Scientist: The target is the hydrogenase nickel incorporation protein HybF, from unclassified Actinomycetota: MHEIGITQGIIDRAREAAVQNGAERITEVHIVITPVADFTEDALQMFFTMLTEDDDLFRGAVLHADHRPVAATCQECGDEFSVEAPGPTCPKCGSFNVRLDPEAPMVQLTDVIIDEG

The starting nanobody, numbered sequentially along its chain, is: QVQLVESGGGSVQAGGSLRLSCAASGNISSISAMGWFRQAPGKEREGVAALIISIGRIYYADSVKGRFTVSLDNAKNTVYLQMNSLKPEDTALYYCAAGNKALVYRLRRVSSYDYWGQGTQVTVSA

Predicted starting complex, target first:
């Protein structure tokens, strides 16, 4: 499952950043999820819990997800609109031929909150 | 460069209220965290409250939780600290602080903030 690999990557980046800052504990991990992702926040939450359950650095840590829309262009009629959920259709003409912003990430780590002791 | 100017300090009797203001100017687009610190005579500077602007997360020290409130006026680039139910133990020089964008935040540590105001005195008499 590529969700577990994505979640592990977030954990690894958060750990690296926290350790570089001398943290004993991470209290919050903040991510952005976009409609480019073909998986749910619930899946990321489940894997976050599973992958951190025996890790003292992450004990009690909360994963916060911010769902961010993505700009899209209809390839049939050229309409430009914002997509908030996976599987978009053009609001003007109904086409499924929609191009999402190629720069939009599926998931991005944005903030790590650490406890100072 | 970011410049921070505090105002609103003063003297009040215990149980009273004060509202501190921190006006930010300069290159404020680089700022992602703002905090309030205080230092009483002979003591270390301690964190009182903090705000991560990018995620809207607000933190309070246990000693002020429920009594102090942080708010942000984006139009004026001003952060406020509303201090209610003041106690003599709240007497201190209060500083506004701002930090540049970062991946990791230590909101209680002075080293996490790049810019500091000159401070405003709050005195609470018994």
């Amino acid at each position: 499952m590529h969700e577990i690999g994505i979640t592990q990557g977030i954990i690894d980046r958060a750990r690296e950043a926290a350790v570089q800052n001398g943290a004993e504990r991470i209290t919050e991990v903040h991510i952005v999820i976009t409609p480019v992702a073909d998986f749910t926040e619930d899946a990321l939450q489940m894997f976050f819990t599973m992958l951190t359950e025996d890790d003292d650095l992450f004990r009690g840590a909360v994963l916060h997800a911010d769902h961010r829309p993505v700009a899209a262009t209809c390839q049939e009629c050229g309409d430009e609109f914002s997509v908030e959920a996976p599987g978009p259709t053009c609001p003007k003409c109904g086409s499924f031929n929609v191009r999402l912003d190629p720069e939009a990430p599926m998931v991005q780590l944005t903030d790590v909150i650490i406890d100072e002791g | 460069q970011v410049q921070l100017v505090e105002s609103g300090g003063g003297s009040v009797q215990a149980g009273g209220s004060l509202r501190l203001s921190c006006a930010a100017s300069g290159n404020i687009s680089s700022i992602s965290a703002m905090g309030w610190f205080r230092q009483a005579p002979g003591k270390e500077r301690e964190g009182v409250a903090a705000l991560i602007i990018s995620i809207g997360r607000i933190y309070y020290a246990d000693s002020v939780k429920g009594r102090f409130t942080v708010s942000l006026d984006n139009a004026k680039n001003t952060v406020y600290l509303q201090m209610n139910s003041l106690k003599p133990e709240d007497t201190a020089l209060y500083y506004c602080a701002a930090g540049n964008k970062a991946l990791v935040y230590r909101l209680r540590r002075v080293s996490s903030y790049d810019y500091w105001g000159q401070g405003t005195q709050v005195t609470v008499s018994a």

Colleague: Every structure and outcome here comes from computational prediction, and none from an assay.

Scientist: I only have budget for mutants that improve binding. Does V104Y qualify?

Colleague: It doesn't; predicted binding drops sharply. The binder's Val104, in CDR3, nestles against the target's Ile114 and helix residues Ala17 and Asn21. The mutant has no reliable pose, probably because tyrosine is too bulky there.

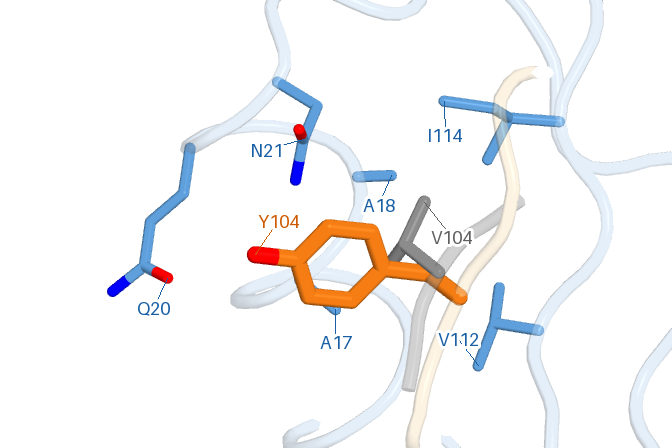
V104Y near target Ala17, Asn21 and Ile114, with the old side chain gray, the new one orange and target residues blue. These views use one predicted model apiece and draw its polar contacts as dashes; the text follows the consensus of the predictions, so the two can differ.

Scientist: I'm worried L103D might wreck binding. Should I be?

Colleague: Yes, binding is predicted to worsen greatly. Leu103 in CDR3 rests on the target's Ala17, Leu109, Thr110 and Val112, and its backbone hydrogen-bonds with Val112. No convincing complex emerges with aspartate, whose charge likely suits this largely nonpolar patch poorly.

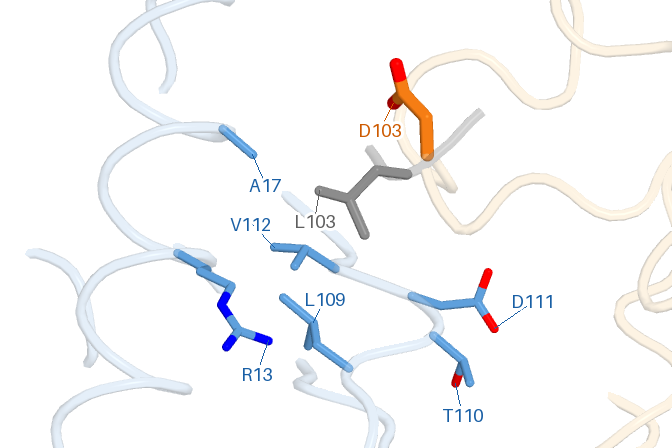
L103D beside target Ala17, Leu109, Thr110 and Val112.

Scientist: Do Y59F and R106L together make a better binder?

Colleague: No, a far worse one in the model. Tyr59 in CDR2 hydrogen-bonds to the target's Glu28, while Arg106 in CDR3 hydrogen-bonds to the target backbone at Asn21 and Gly22. Neither replacement side chain can make those bonds. The pose becomes uncertain, and either mutation could be responsible.

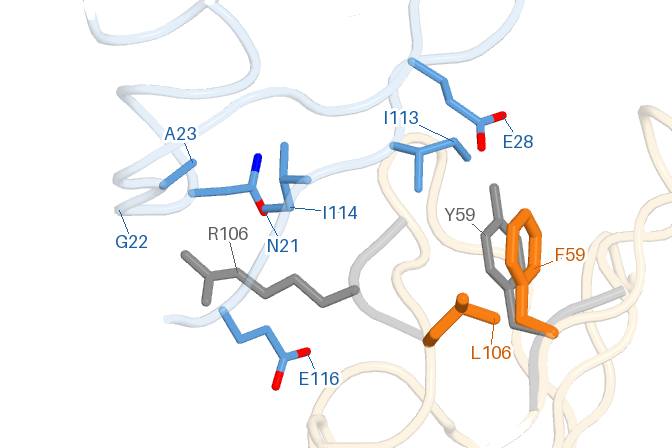
Y59F and R106L, overlaid on the earlier pose, near target Glu28, Asn21 and Gly22.

Scientist: Does A102L with Y105M earn a place in my budget?

Colleague: It doesn't; computed binding falls steeply, with no dependable pose. In CDR3, Ala102 only grazes the target's Thr110 and Asp111. Tyr105 lies against target Asp111 and Ile113 and pairs its backbone with Val112 and Ile114. Leucine may crowd that strand, or methionine may fit it poorly.

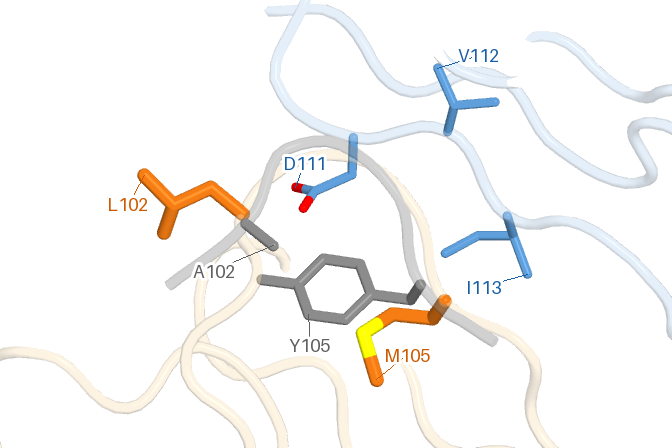
A102L and Y105M beside target Asp111, Val112 and Ile113.

Scientist: Should I worry about combining I52L, Y59K and Y105K?

Colleague: No, that seems to leave predicted binding about the same. Leu52 in CDR2 keeps the contact with target Ile113 and adds His30. Lys59 trades a hydrogen bond for salt bridges with target Glu28 and Asp115, and Lys105 bridges to Asp111 while keeping the backbone pairing. Lysines suit these acidic neighbors, but with no net gain, the starting design stays.

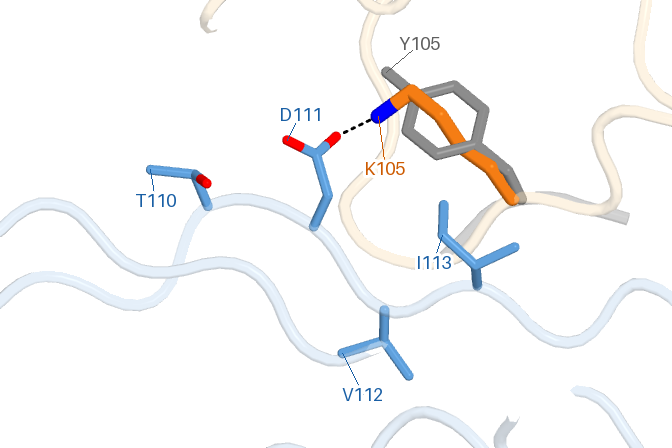
Y105K beside target Asp111, Val112 and Ile113.

Scientist: Does R109K make this a better binder?

Colleague: Yes, the prediction says it does, making it the best design so far. Arg109 in CDR3 forms a salt bridge with the target's loop residue Glu116, whereas Lys109 has no lasting target contact. That bridge is evidently dispensable, but the contacts don't explain the gain.

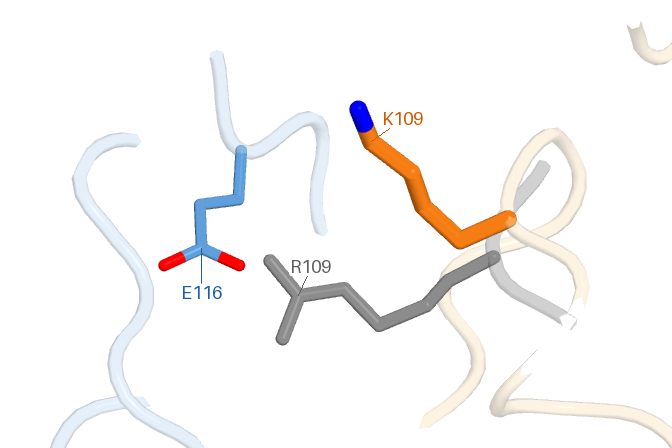
R109K near target Glu116.

Scientist: On top of that, is L103H with R106T worth paying for?

Colleague: It isn't; predicted binding goes far down, and no pose is trustworthy. Histidine puts a polar ring where Leu103 meets target Ala17 and Val112. Threonine is probably too short to replace Arg106's hydrogen bond to the target's Asn21 backbone. I can't separate the two effects.

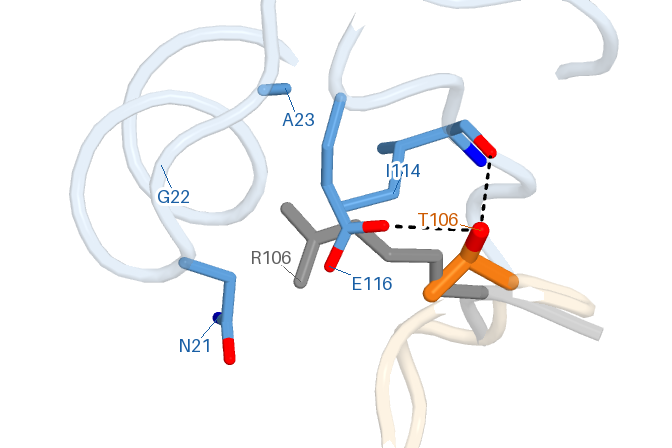
R106T near target Asn21, Ile114 and Glu116.

Scientist: Could S54N, R57S and Y59R together wreck binding?

Colleague: They are predicted to weaken it. In CDR2, Ser54 brushes the target's Asp111, Arg57 forms a salt bridge with Glu28 and a hydrogen bond to His64, and Tyr59 also bonds to Glu28. The mutant can't be placed with confidence. Disrupting the grip on Glu28 is a plausible cause, though no mutation is isolated.

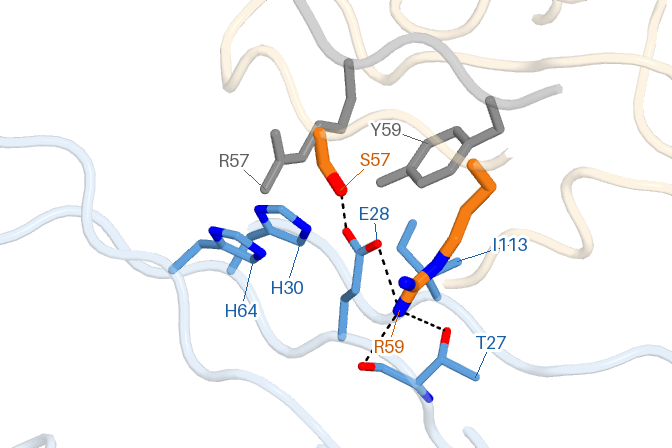
R57S and Y59R near target Glu28, His30 and His64.

Scientist: Does L103G alone make a better binder?

Colleague: No, a much worse one by prediction, without a credible pose. Glycine can still offer a backbone bond to target Val112, but it gives up leucine's packing and loosens the loop. This design apparently can't absorb that, so the best design so far still carries only R109K.

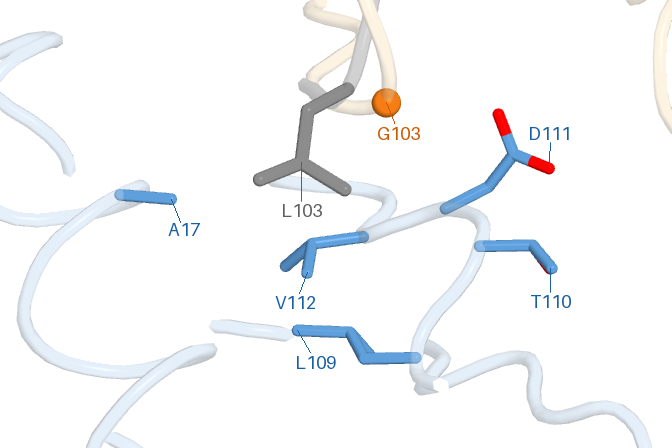
L103G beside target Ala17, Leu109 and Val112.

Scientist: Does I28V with Y105H qualify for my budget?

Colleague: It qualifies; predicted binding goes up, and both carry forward. Binder position 28, in CDR1, makes no stable target contact either way. His105 keeps tyrosine's backbone pairing and contact with target Asp111, adding a hydrogen bond to Asp111 and packing against Ile113. A small polar ring plausibly suits that mixed surface, although I28V may contribute indirectly.

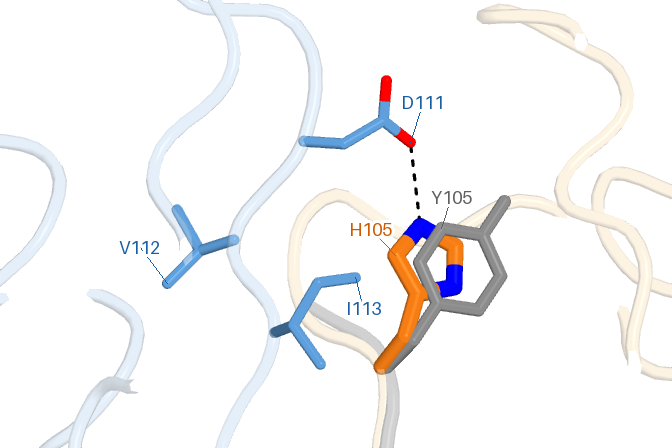
Y105H beside target Asp111, Val112 and Ile113.

Scientist: I'm worried about adding R57K and L103G. Should I be?

Colleague: No, they should enhance binding, the model says, giving a new best design so far. Lys57 keeps the salt bridge to target Glu28 but loses arginine's contact with His30. Gly103 retains only its backbone bond to target Val112. These losses don't explain the gain. Since L103G was so damaging earlier, its effect seems to depend on context, which now includes I28V, Y105H and R57K.

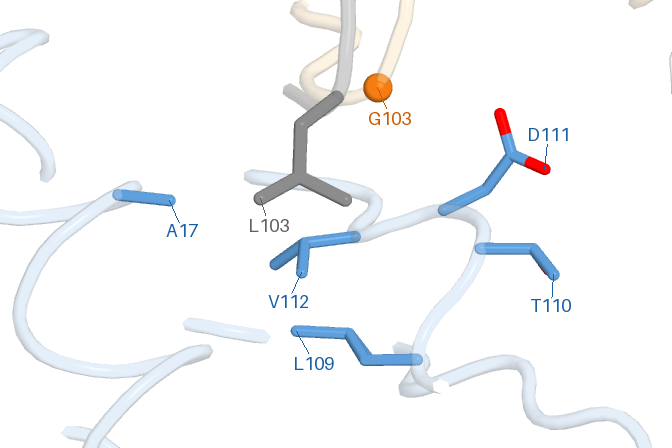
L103G near target Ala17, Thr110 and Val112.

Scientist: Do S54K, V104N and L107N make it better?

Colleague: No, far worse in the prediction, and the pose is unresolved. Ser54 now hydrogen-bonds to target Asp111, Val104 sits against Ala17 and Ile114, and Leu107 in CDR3 covers Ile113. Polar asparagines probably suit those greasy contacts badly, but the lysine could also be at fault.

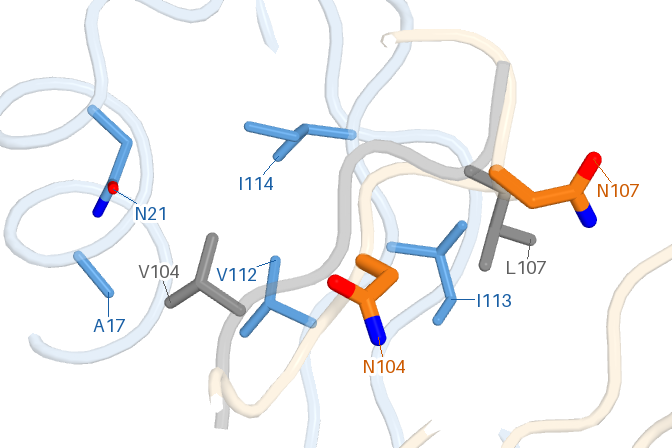
V104N and L107N, overlaid on the earlier pose, near target Ala17, Ile113 and Ile114.

Scientist: Would S54T with A102S justify the expense?

Colleague: It wouldn't; modelled binding goes down. Thr54 keeps serine's hydrogen bond to target Asp111, and binder position 102 has no consistent contact before or after. The binder's Arg108 even gains a salt bridge with target Glu116, so the contacts leave the decline unexplained.

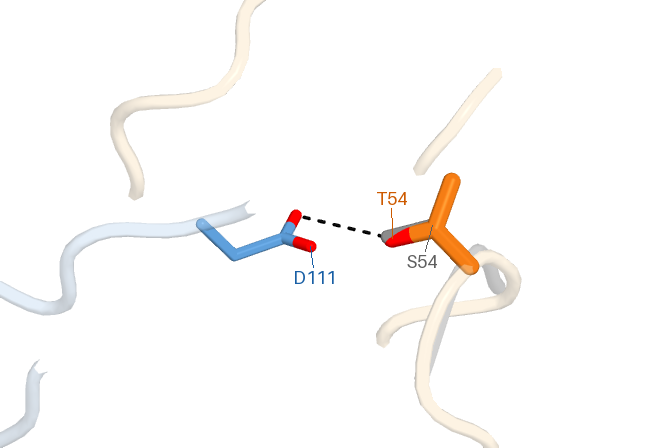
S54T beside target Asp111.

Scientist: Should I fear for binding with S54T, A102S and L107P together?

Colleague: No, binding is predicted to improve, and all three join the best design so far. Thr54 still bonds to target Asp111, which Ser102 just skims. Pro107 keeps leucine's contact with target Ile113 and adds Glu116. Binder Tyr59 also reaches both, while Ile52 leaves Ile113. The other two mutations lose ground without L107P, so proline makes the difference here, perhaps by stiffening CDR3 in a useful shape.

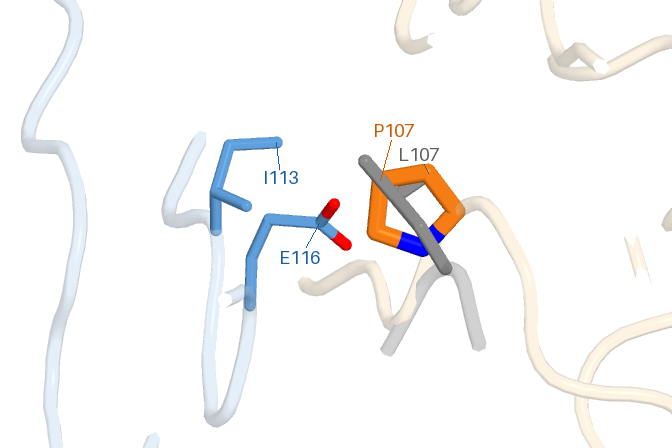
L107P beside target Ile113 and Glu116.

Scientist: Does I55Q with V104F make a better binder?

Colleague: No, a far worse one as computed, with no clear pose. Ile55 in CDR2 lies against the target's His30 and Asp111, and glutamine makes that contact more polar. Phenylalanine may overfill Val104's niche by target Ala17, Asn21 and Ile114. That would echo V104Y, though either mutation could matter.

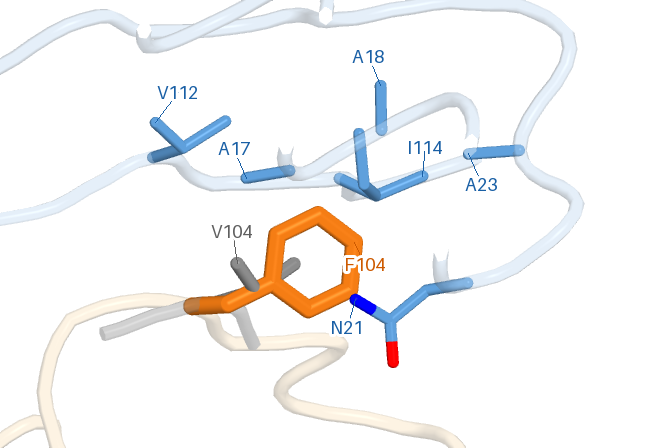
V104F near target Ala17, Asn21 and Ile114.

Scientist: Do G99E and V110T together make the budget?

Colleague: They do; predicted binding goes up, and both are kept. Neither of these binder CDR3 positions holds a target contact before or after. They might affect the loop's shape, but the contacts offer no explanation.

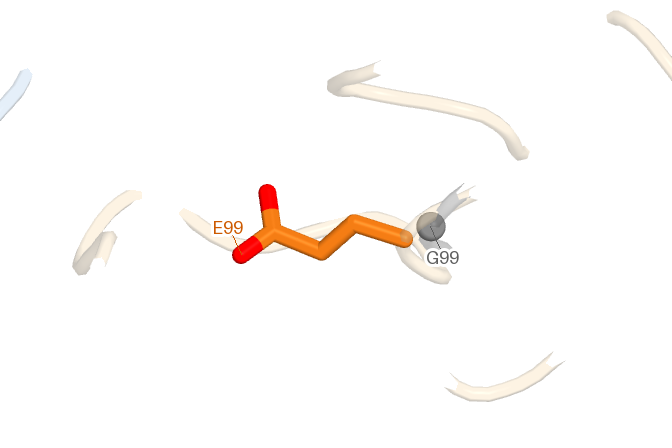
G99E, with no target residue close enough to be drawn.

Scientist: Which design is best overall?

Colleague: That last mutant, which has a confidently modelled interface and is predicted to bind far better than the start. It carries I28V, S54T, R57K, G99E, A102S, L103G, Y105H, L107P, R109K and V110T.

Its sequence is: QVQLVESGGGSVQAGGSLRLSCAASGNVSSISAMGWFRQAPGKEREGVAALIITIGKIYYADSVKGRFTVSLDNAKNTVYLQMNSLKPEDTALYYCAAENKSGVHRPRKTSSYDYWGQGTQVTVSA

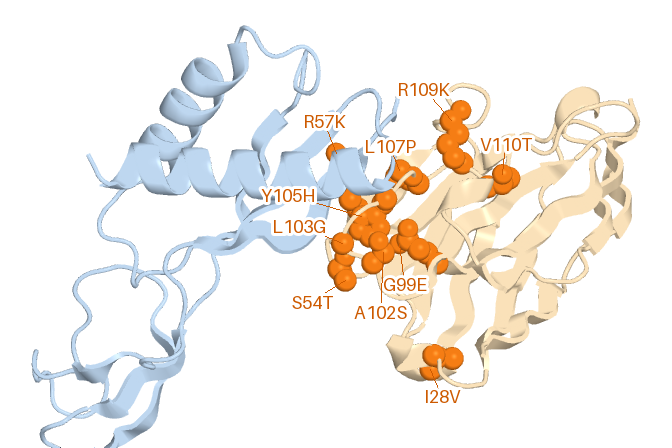
The final complex, with the target pale blue, the binder pale orange and side chains that differ from the start as orange spheres.

Scientist: So what does this target want from a binder?

Colleague: The predictions favor a CDR3 that pairs its backbone, at positions 103 and 105, with the target strand at Val112 and Ile114. Around that, they favor compact, nonpolar Val104 against the target helix, His105 bonding to target Asp111, and Pro107 on target Ile113. Long, positive Arg106 reaches the target's Asn21 and Gly22 backbone and Asp115, while Arg108 pairs with target Glu116.

In CDR2, they favor a small hydroxyl side chain at 54 for target Asp111, nonpolar Ile55 against target His30, and a positive residue at 57 with a hydrogen-bond donor at 59 for target Glu28.

They argue against aromatic bulk at binder position 104 and aspartate at 103. Replacing Arg106 or making 104 polar also looks risky, though both appear only alongside other mutations. Glycine at 103 is tolerated only in the later designs, so judge each mutation in the design that will carry it.